Mutating a minibinder against an ABC transporter substrate-binding protein

The target is an ABC transporter substrate-binding protein from Bradyrhizobium.

Target sequence: MALVTSGNGAVIREMIRAALASMGYDEDKNLIVDFREANGRYAVLPELVAELIALRPDVIIAEATPAIAAAQKATSGIPIVMAPATDPIGSGFVKSFTHPGGNITGVANMFGDLTAKTLDILRLVFPNAKKIGVLISDNPTHPALLDVAKRAAAATGIAAEGFTARNPEDIEATFVQMKDANCEVVYVLADPPRPVLPQIALKFALPTIFQVNSYVSLGGLMSYGPNIPSFFTMAAQYVDRILKGAKPADLPVERPTTFEFKINLHTAKALGLTIPEQVLLMADQVIE

Starting binder sequence: MIVEFWTYETKNGLYAVVNYESDGTAYVRVFDEFGNEVMEPEEVEDITEEEAYELFEEAVEEYE

Co-folded model of the target and the binder:
Amino acid sequence: MALVTSGNGAVIREMIRAALASMGYDEDKNLIVDFREANGRYAVLPELVAELIALRPDVIIAEATPAIAAAQKATSGIPIVMAPATDPIGSGFVKSFTHPGGNITGVANMFGDLTAKTLDILRLVFPNAKKIGVLISDNPTHPALLDVAKRAAAATGIAAEGFTARNPEDIEATFVQMKDANCEVVYVLADPPRPVLPQIALKFALPTIFQVNSYVSLGGLMSYGPNIPSFFTMAAQYVDRILKGAKPADLPVERPTTFEFKINLHTAKALGLTIPEQVLLMADQVIE
Amino acid sequence: MIVEFWTYETKNGLYAVVNYESDGTAYVRVFDEFGNEVMEPEEVEDITEEEAYELFEEAVEEYE
Repeated sequence: MALVTSGNGAVIREMIRAALASMGYDEDKNLIVDFREANGRYAVLPELVAELIALRPDVIIAEATPAIAAAQKATSGIPIVMAPATDPIGSGFVKSFTHPGGNITGVANMFGDLTAKTLDILRLVFPNAKKIGVLISDNPTHPALLDVAKRAAAATGIAAEGFTARNPEDIEATFVQMKDANCEVVYVLADPPRPVLPQIALKFALPTIFQVNSYVSLGGLMSYGPNIPSFFTMAAQYVDRILKGAKPADLPVERPTTFEFKINLHTAKALGLTIPEQVLLMADQVIE
Repeated sequence: MIVEFWTYETKNGLYAVVNYESDGTAYVRVFDEFGNEVMEPEEVEDITEEEAYELFEEAVEEYE
């Protein structure tokens, strides 16, 4: 099998290895795993995928939409497991959730479905906010997700503007732009990890809400999103089914059933914020 | 307030983060990409920015 990640894949590779080992696939005995990682540099993905395909894998796990798109472009015959995809129908990876219809199946993250709830939470904490910044990258799903955020914000009387940081090095300059545009809160769309984000946001005293929950541990103010580690154990289950003869075209796309709301009260204090008790009661985790 | 910070992503997918604050305190943490702490968080008071950078270099070296 092959594994290609859009970000750093070391922990993801180990999680997949452990899940496959629990199903009887042992890398020392009956499984070969060829691994490539783009480390957030999406332009290298076509080359990494070409290297993996040359090794003739029985199945490819592709982490996040950039890697899936590169794998789709490179092969129509080798099974591809999405781990996960954003909007897999709109991205053109599958025909439907119940019948994917091609060589691609796996896990959807459902980030686009969270935006209305996220803005409801944002308005409880920031009832007077008039403008939010939406931090995006060159991730191909981000234009459509930005449009969802703009429409949801407008429905509540909030202006939303997109700001693009293509690489981690661009993030600080992007926060300058958001401050100059009078953004009061930053909505960070999901992407492979950018651990510098919470520290930069604190430096600019800009409150954040993330689609990716791990940022709250790193110093982000709030997050609302799915359990991301579960995507990789689910992806291993798809590999097992495909290796046992299942056709990707007939394997339904899985999606998360639970979403977690997290808050960092240390960050709230550093920003001079008082979080309403009703918001604290909604949180699945509060970091003090 | 944070006056300086340093971050590093190790080859093993860990993130070393050091924040240096205006009161002379550094906060040293190492995380995985899912937000789990892989060391006990360290708070070091009454140090210079240069000493805080040395703590960052030590964390990077230990977890690289």

All structures and binding effects here are model predictions, and experiments might show otherwise.

The first mutant of the binder, K11R, leaves predicted binding about the same. Lysine and arginine, both long and positive, only brush the target's N8 and A10 from this loop position. The starting design remains the incumbent, the design on which the next mutant is built and against which it is judged.

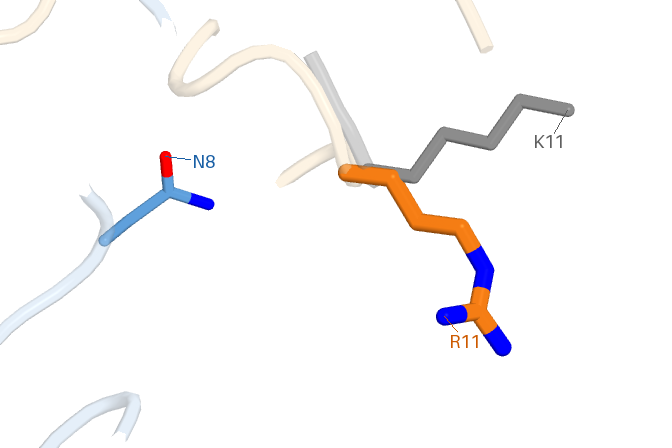
K11R beside the target's N8, with the old side chain in gray, the new one in orange and the target in blue. These views use one predicted model apiece and draw its polar contacts as dashes; the discussion ignores those that don't recur across predictions.

The combination of V17L and N19Q in strand 2 with E33Q and D46G in loops also leaves predicted binding essentially unchanged. In the incumbent, V17 rests on the target's Q199, N19 grazes it, and D46 has no lasting contact. The binder's E33 lies against the target's I12 and P193 and makes a backbone hydrogen bond to S214. The mutant cannot be placed reliably, so its contacts are unknown, and it is set aside.

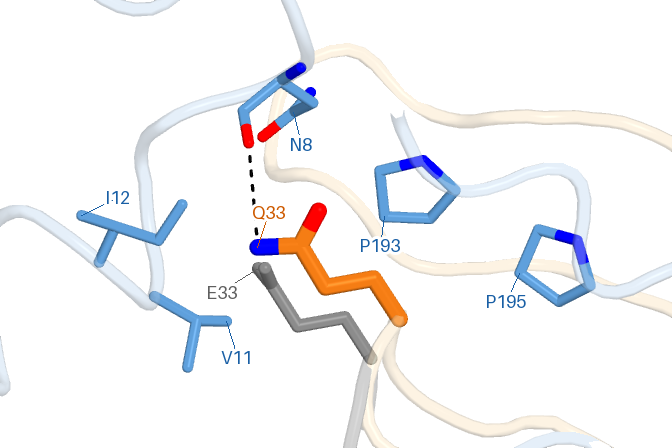
E33Q among the target's N8, V11, I12, P193 and P195.

The mutant carrying F5I, N12S, F31L and E33Q is a better predicted binder. In strand 1, F5 lies on the target's V196, Q199 and I200, whereas I5 meets L202. In strand 3, L31 keeps the contact with the target's L218 and adds S217. Aliphatic side chains may fit these leucines better than rings do. The neutral Q33 retains the backbone bond to the target's S214 and trades packing on I12 and P193 for a hydrogen bond to the backbone of N8, while the binder's loop residue 12 stays marginal. Credit cannot be divided among the four mutations, and all enter the new incumbent.

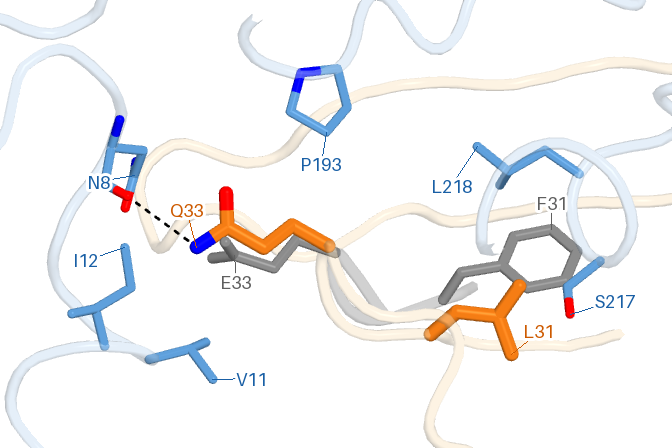
E33Q and F31L with the target's N8, V11, I12, P193, S217 and L218.

Together, I2N, T7I, K11S and F34I are predicted to weaken binding greatly. No dependable pose emerges, but the incumbent suggests what is at risk. Its I2 touches the target's L202 and H266, its T7 hydrogen-bonds to the backbone of the target's P195, and its K11 is peripheral. Its F34 sits among the target's nonpolar V11, I12, M15, I228, P229 and F232. A polar residue at 2, a missing hydroxyl at 7 or a smaller side chain at 34 could each be costly.

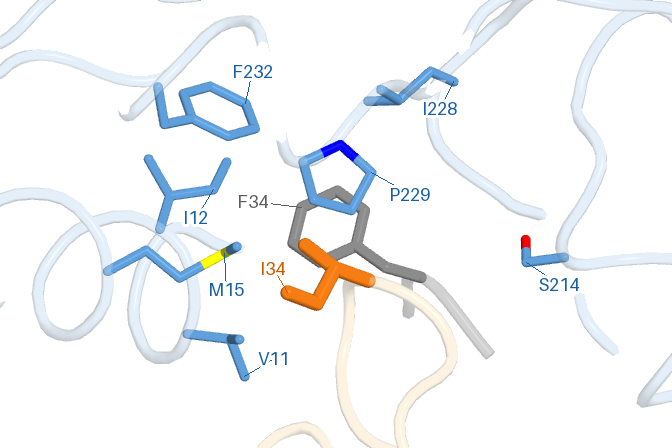
F34I, laid onto the incumbent's pose, among the target's V11, I12, M15, I228, P229 and F232.

With L31R and Q33E, predicted binding is much weaker, and the binder's placement is uncertain. Arginine puts a charge where leucine meets the target's S217 and L218. Glutamate lacks the amide with which glutamine can donate a hydrogen bond to the backbone of the target's N8. Either change might be responsible, and neither is kept.

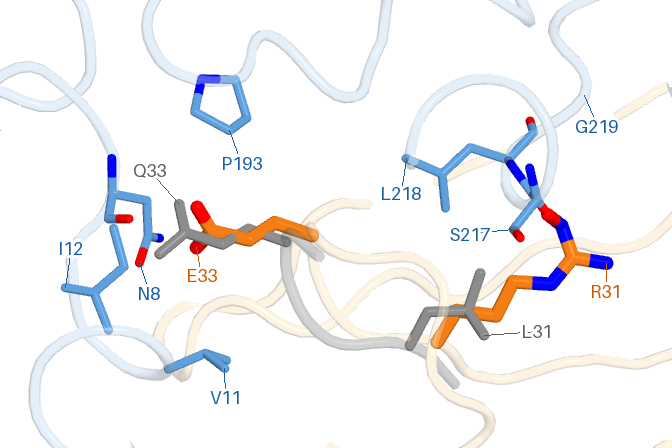
Q33E and L31R near the target's N8, V11, I12, P193, S217 and L218.

E9K in strand 1 and G13D in strand 2 yield a far poorer predicted binder. In the incumbent both positions only skim the target's N8, with E9 also near its P195. These light contacts do not explain the loss, and the mutant has no trustworthy pose. Altered charge or the loss of a flexible glycine may matter.

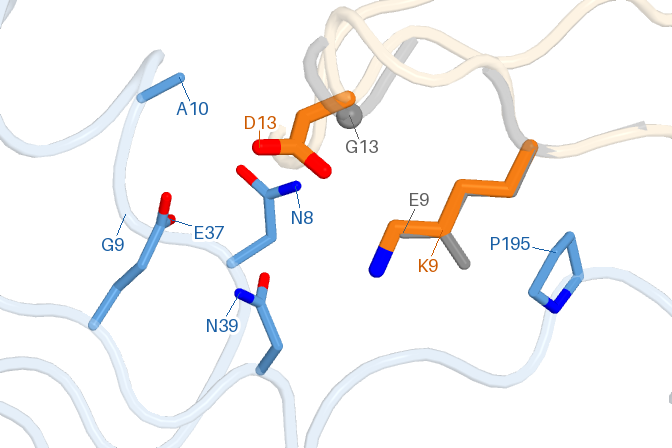
E9K and G13D, laid onto the incumbent's pose, near the target's N8, A10, E37, N39 and P195.

I2L and T10S are predicted to strengthen binding greatly. In the N-terminal loop, L2 keeps isoleucine's contacts with the target's L202 and H266 and also reaches A270. Position 10, in strand 1, has no persistent contact before or after. Elsewhere, the binder's I5 gains the target's P198 and G219, its T7 gains a backbone hydrogen bond to Q199, and its E21 loses a hydrogen bond to H266. Strand 1 may settle more favorably, though neither mutation is tested alone. Both are carried forward.

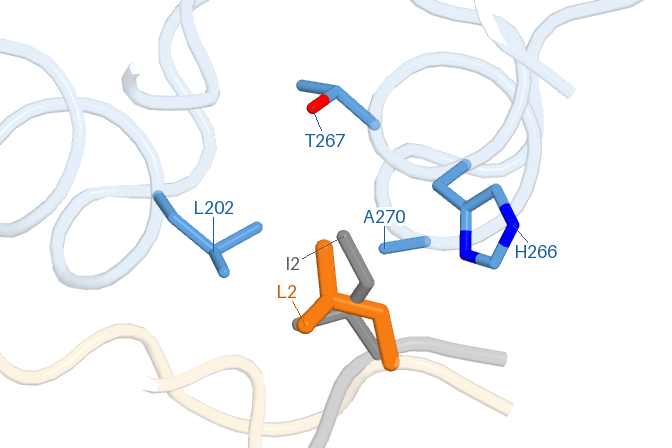
I2L beside the target's L202, H266, T267 and A270.

On this incumbent, K11R makes predicted binding much stronger. Arginine itself only grazes the target's N8 and A10, much as lysine grazes N8. Its neighbors do change: the binder's E9 now packs against and hydrogen-bonds to N8, and its S10 bonds to N8 through the backbone. Some packing on the target's A270, P198 and L218 is lost. Since the same mutation is neutral in the starting design, its benefit seems indirect and dependent on the surrounding sequence. R11 joins the incumbent.

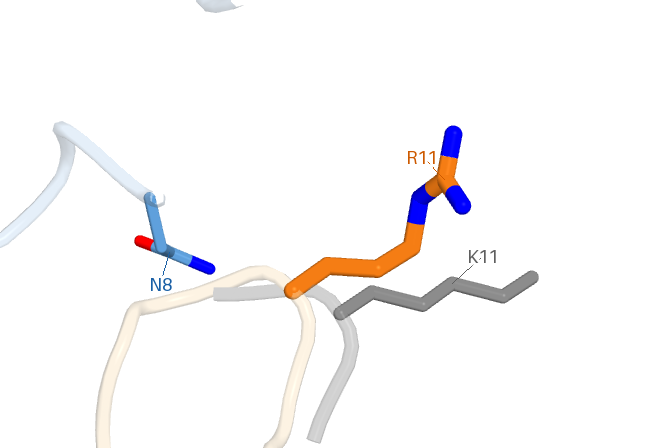
K11R next to the target's N8.

The reversion L31F gives a much poorer predicted binder. Both side chains lie on the target's S217 and L218, but the binder's E9 and S10 lose their hold on N8, despite new contacts with the target's A270, P195 and P193. The bulkier ring may shift the binder enough to disturb another part of the interface. Leucine stays.

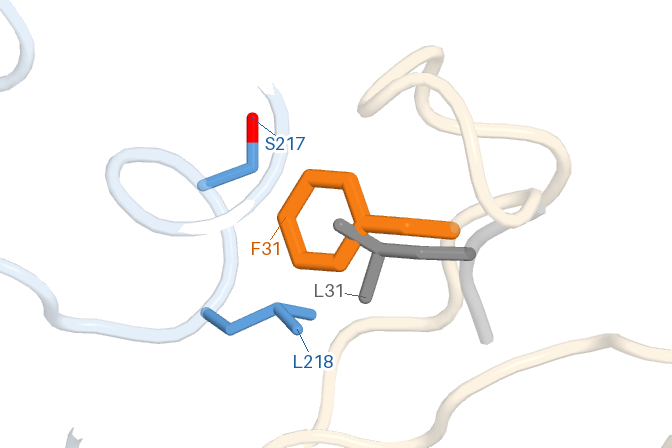
L31F against the target's S217 and L218.

G35Q is predicted to weaken binding sharply. This loop glycine makes a backbone hydrogen bond to the target's S217; glutamine also bonds to S217 and packs against it and S214. However, the binder's T7 loses its backbone bond to the target's Q199. Added local contact is no guarantee of improvement, perhaps because a side chain here strains the loop.

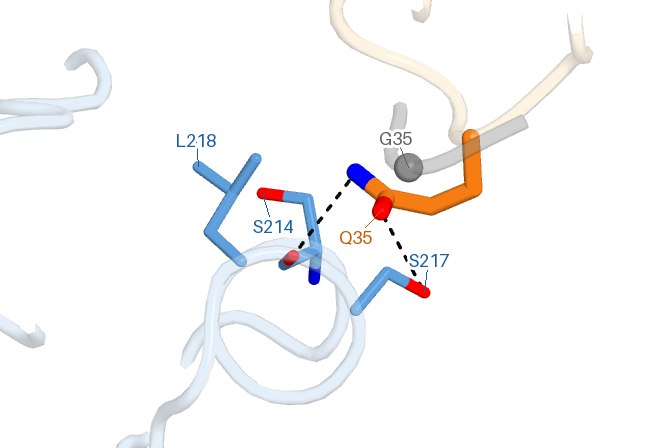
G35Q with the target's S214, S217 and L218.

Predicted binding is far weaker with L2M and I5Y, and no convincing arrangement of the complex results. The incumbent's L2 and I5 share the target's L202, and touch its H266 and Q199 respectively. Tyrosine may be too large for this spot, or flexible methionine may fit less snugly than leucine.

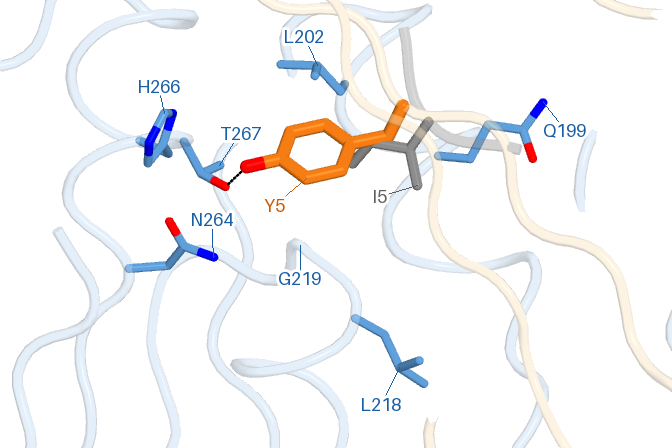
I5Y among the target's Q199, L202, L218, G219 and H266.

The loop mutation D32Q produces a far poorer predicted binder. Neither residue engages the target steadily. The binder's F34 gains the target's I12 while its E9 stops packing on N8, small shifts that hardly account for the result. Aspartate may help shape the loop that presents Q33, F34 and G35.

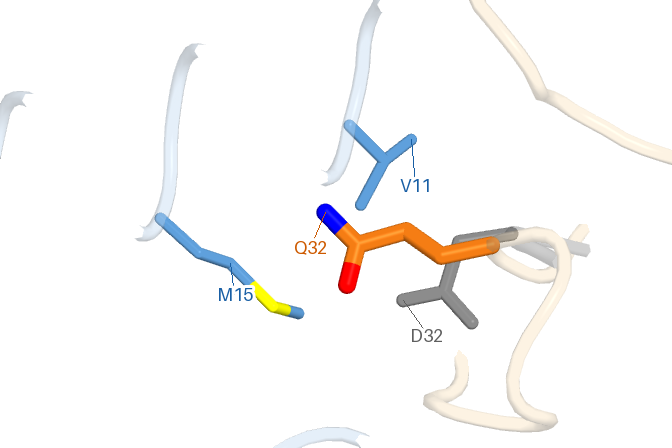
D32Q near the target's V11 and M15.

I5M, S10T, R11K and D46N together make predicted binding much weaker. M5 packs on the target's Q199 and makes a backbone bond to it, but lacks isoleucine's contact with L202. The binder's L2 also leaves L202, and its M1 leaves the target's A270. T10 loses serine's backbone bond to the target's N8, K11 loses arginine's glancing contacts, and position 46 remains off the interface. Both ends of strand 1 appear to loosen, with no single mutation clearly to blame.

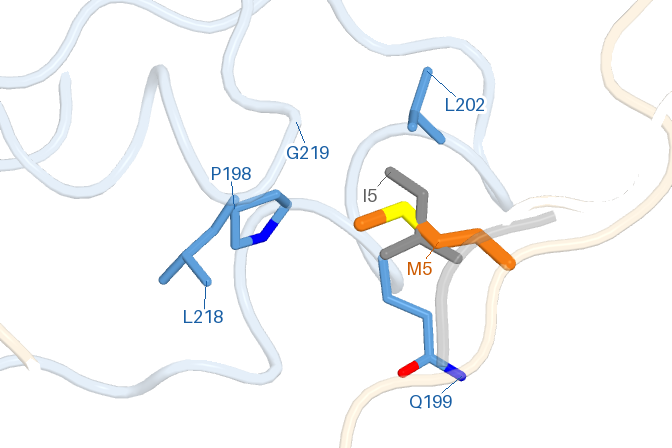
I5M beside the target's P198, Q199, L202, L218 and G219.

S10H is predicted to weaken binding. Histidine makes no lasting contact, so serine's backbone bond to the target's N8 disappears, as does the grip of the binder's E9 on N8. New contacts from the binder's I5 and T7 to the target's P198, V196 and Q199 apparently do not compensate.

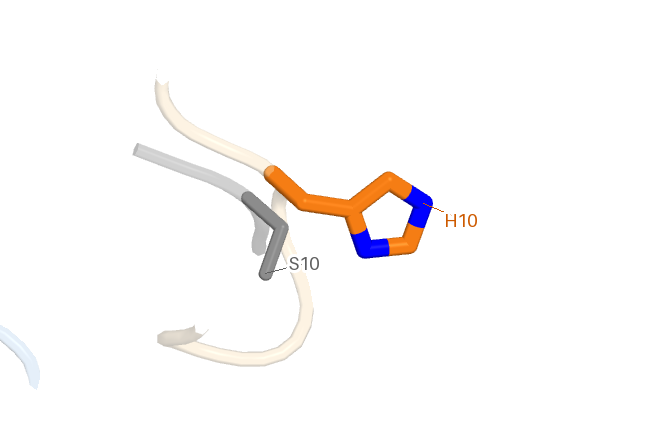
S10H, with no target residue close enough to be drawn.

The mutant with I5T and Y15W is a much poorer predicted binder. In strand 2, W15 keeps tyrosine's contacts with the target's P195 and L218 and adds P193 and S214. The smaller, more polar T5, however, loses the target's L202 and scarcely reaches Q199. The binder's M1 leaves A270 and its E9 leaves N8, although its R11 gains a backbone bond to N8. Lost nonpolar packing or displacement by the larger ring could be the cause.

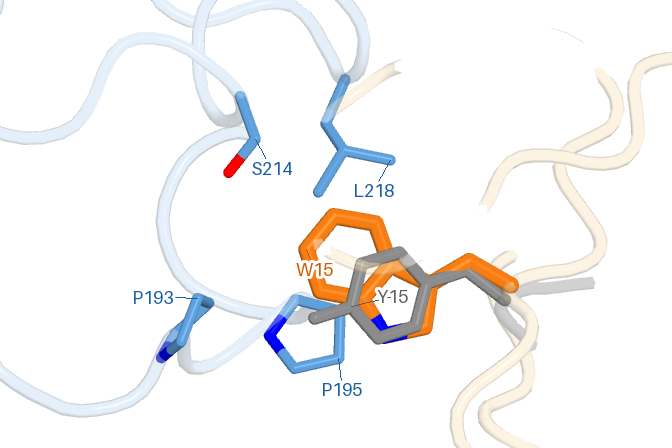
Y15W against the target's P193, P195, S214 and L218.

E9D and E21D are predicted to weaken binding greatly, leaving the pose unresolved. Both keep the charge but shorten the side chain. The incumbent's E9 hydrogen-bonds to the target's N8 and packs on N8 and P195, whereas its E21, in strand 2, only brushes H266. Lost reach at position 9 is a plausible cause, though it is not isolated.

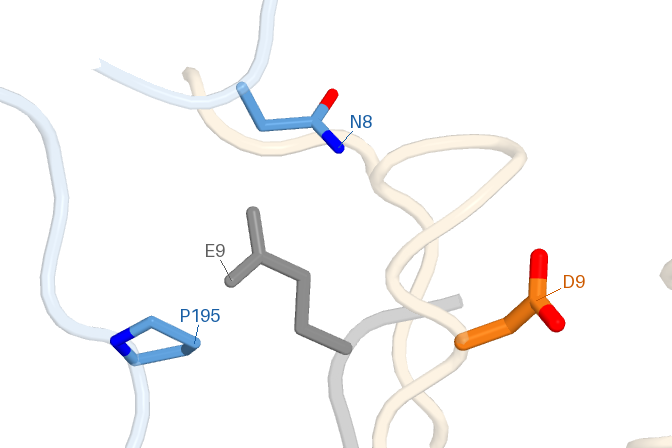
E9D beside the target's N8 and P195.

The incumbent therefore stands as the best design. It carries I2L, F5I, T10S, K11R, N12S, F31L and E33Q, and is a far better predicted binder than the starting design, with a confidently modelled interface.

Final binder sequence: MLVEIWTYESRSGLYAVVNYESDGTAYVRVLDQFGNEVMEPEEVEDITEEEAYELFEEAVEEYE

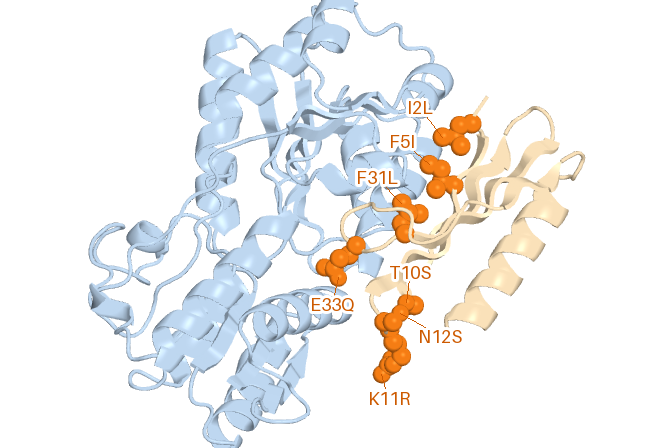
The final complex, with the target in pale blue, the binder in pale orange and the side chains that differ from the start as orange spheres.

The predictions favor medium-sized aliphatic side chains against this target's leucines: the binder's L2 and I5 on L202, and its L31 on L218. Aromatic rings are retained at the binder's Y15, over the target's P195 and L218, and at its F34, in the patch formed by V11, M15, I228, P229 and F232, though neither is varied alone. The target's N8 appears to be the main polar anchor, best served by glutamate at binder position 9, a small serine at 10 and glutamine at 33, with arginine at 11 helping indirectly. Backbone hydrogen bonds from the binder's T7, Q33 and G35 to the target's Q199, S214 and S217 support the fit.

The predictions disfavor phenylalanine at binder position 31, histidine at 10, and glutamine in place of D32 or G35. Less certainly, because the mutations come in combinations, they disfavor charge at 31, polar residues at 2 or 5, and a shorter or positive residue at 9. Above all, they argue against gaining local contact at the expense of the hold on the target's N8 and L202.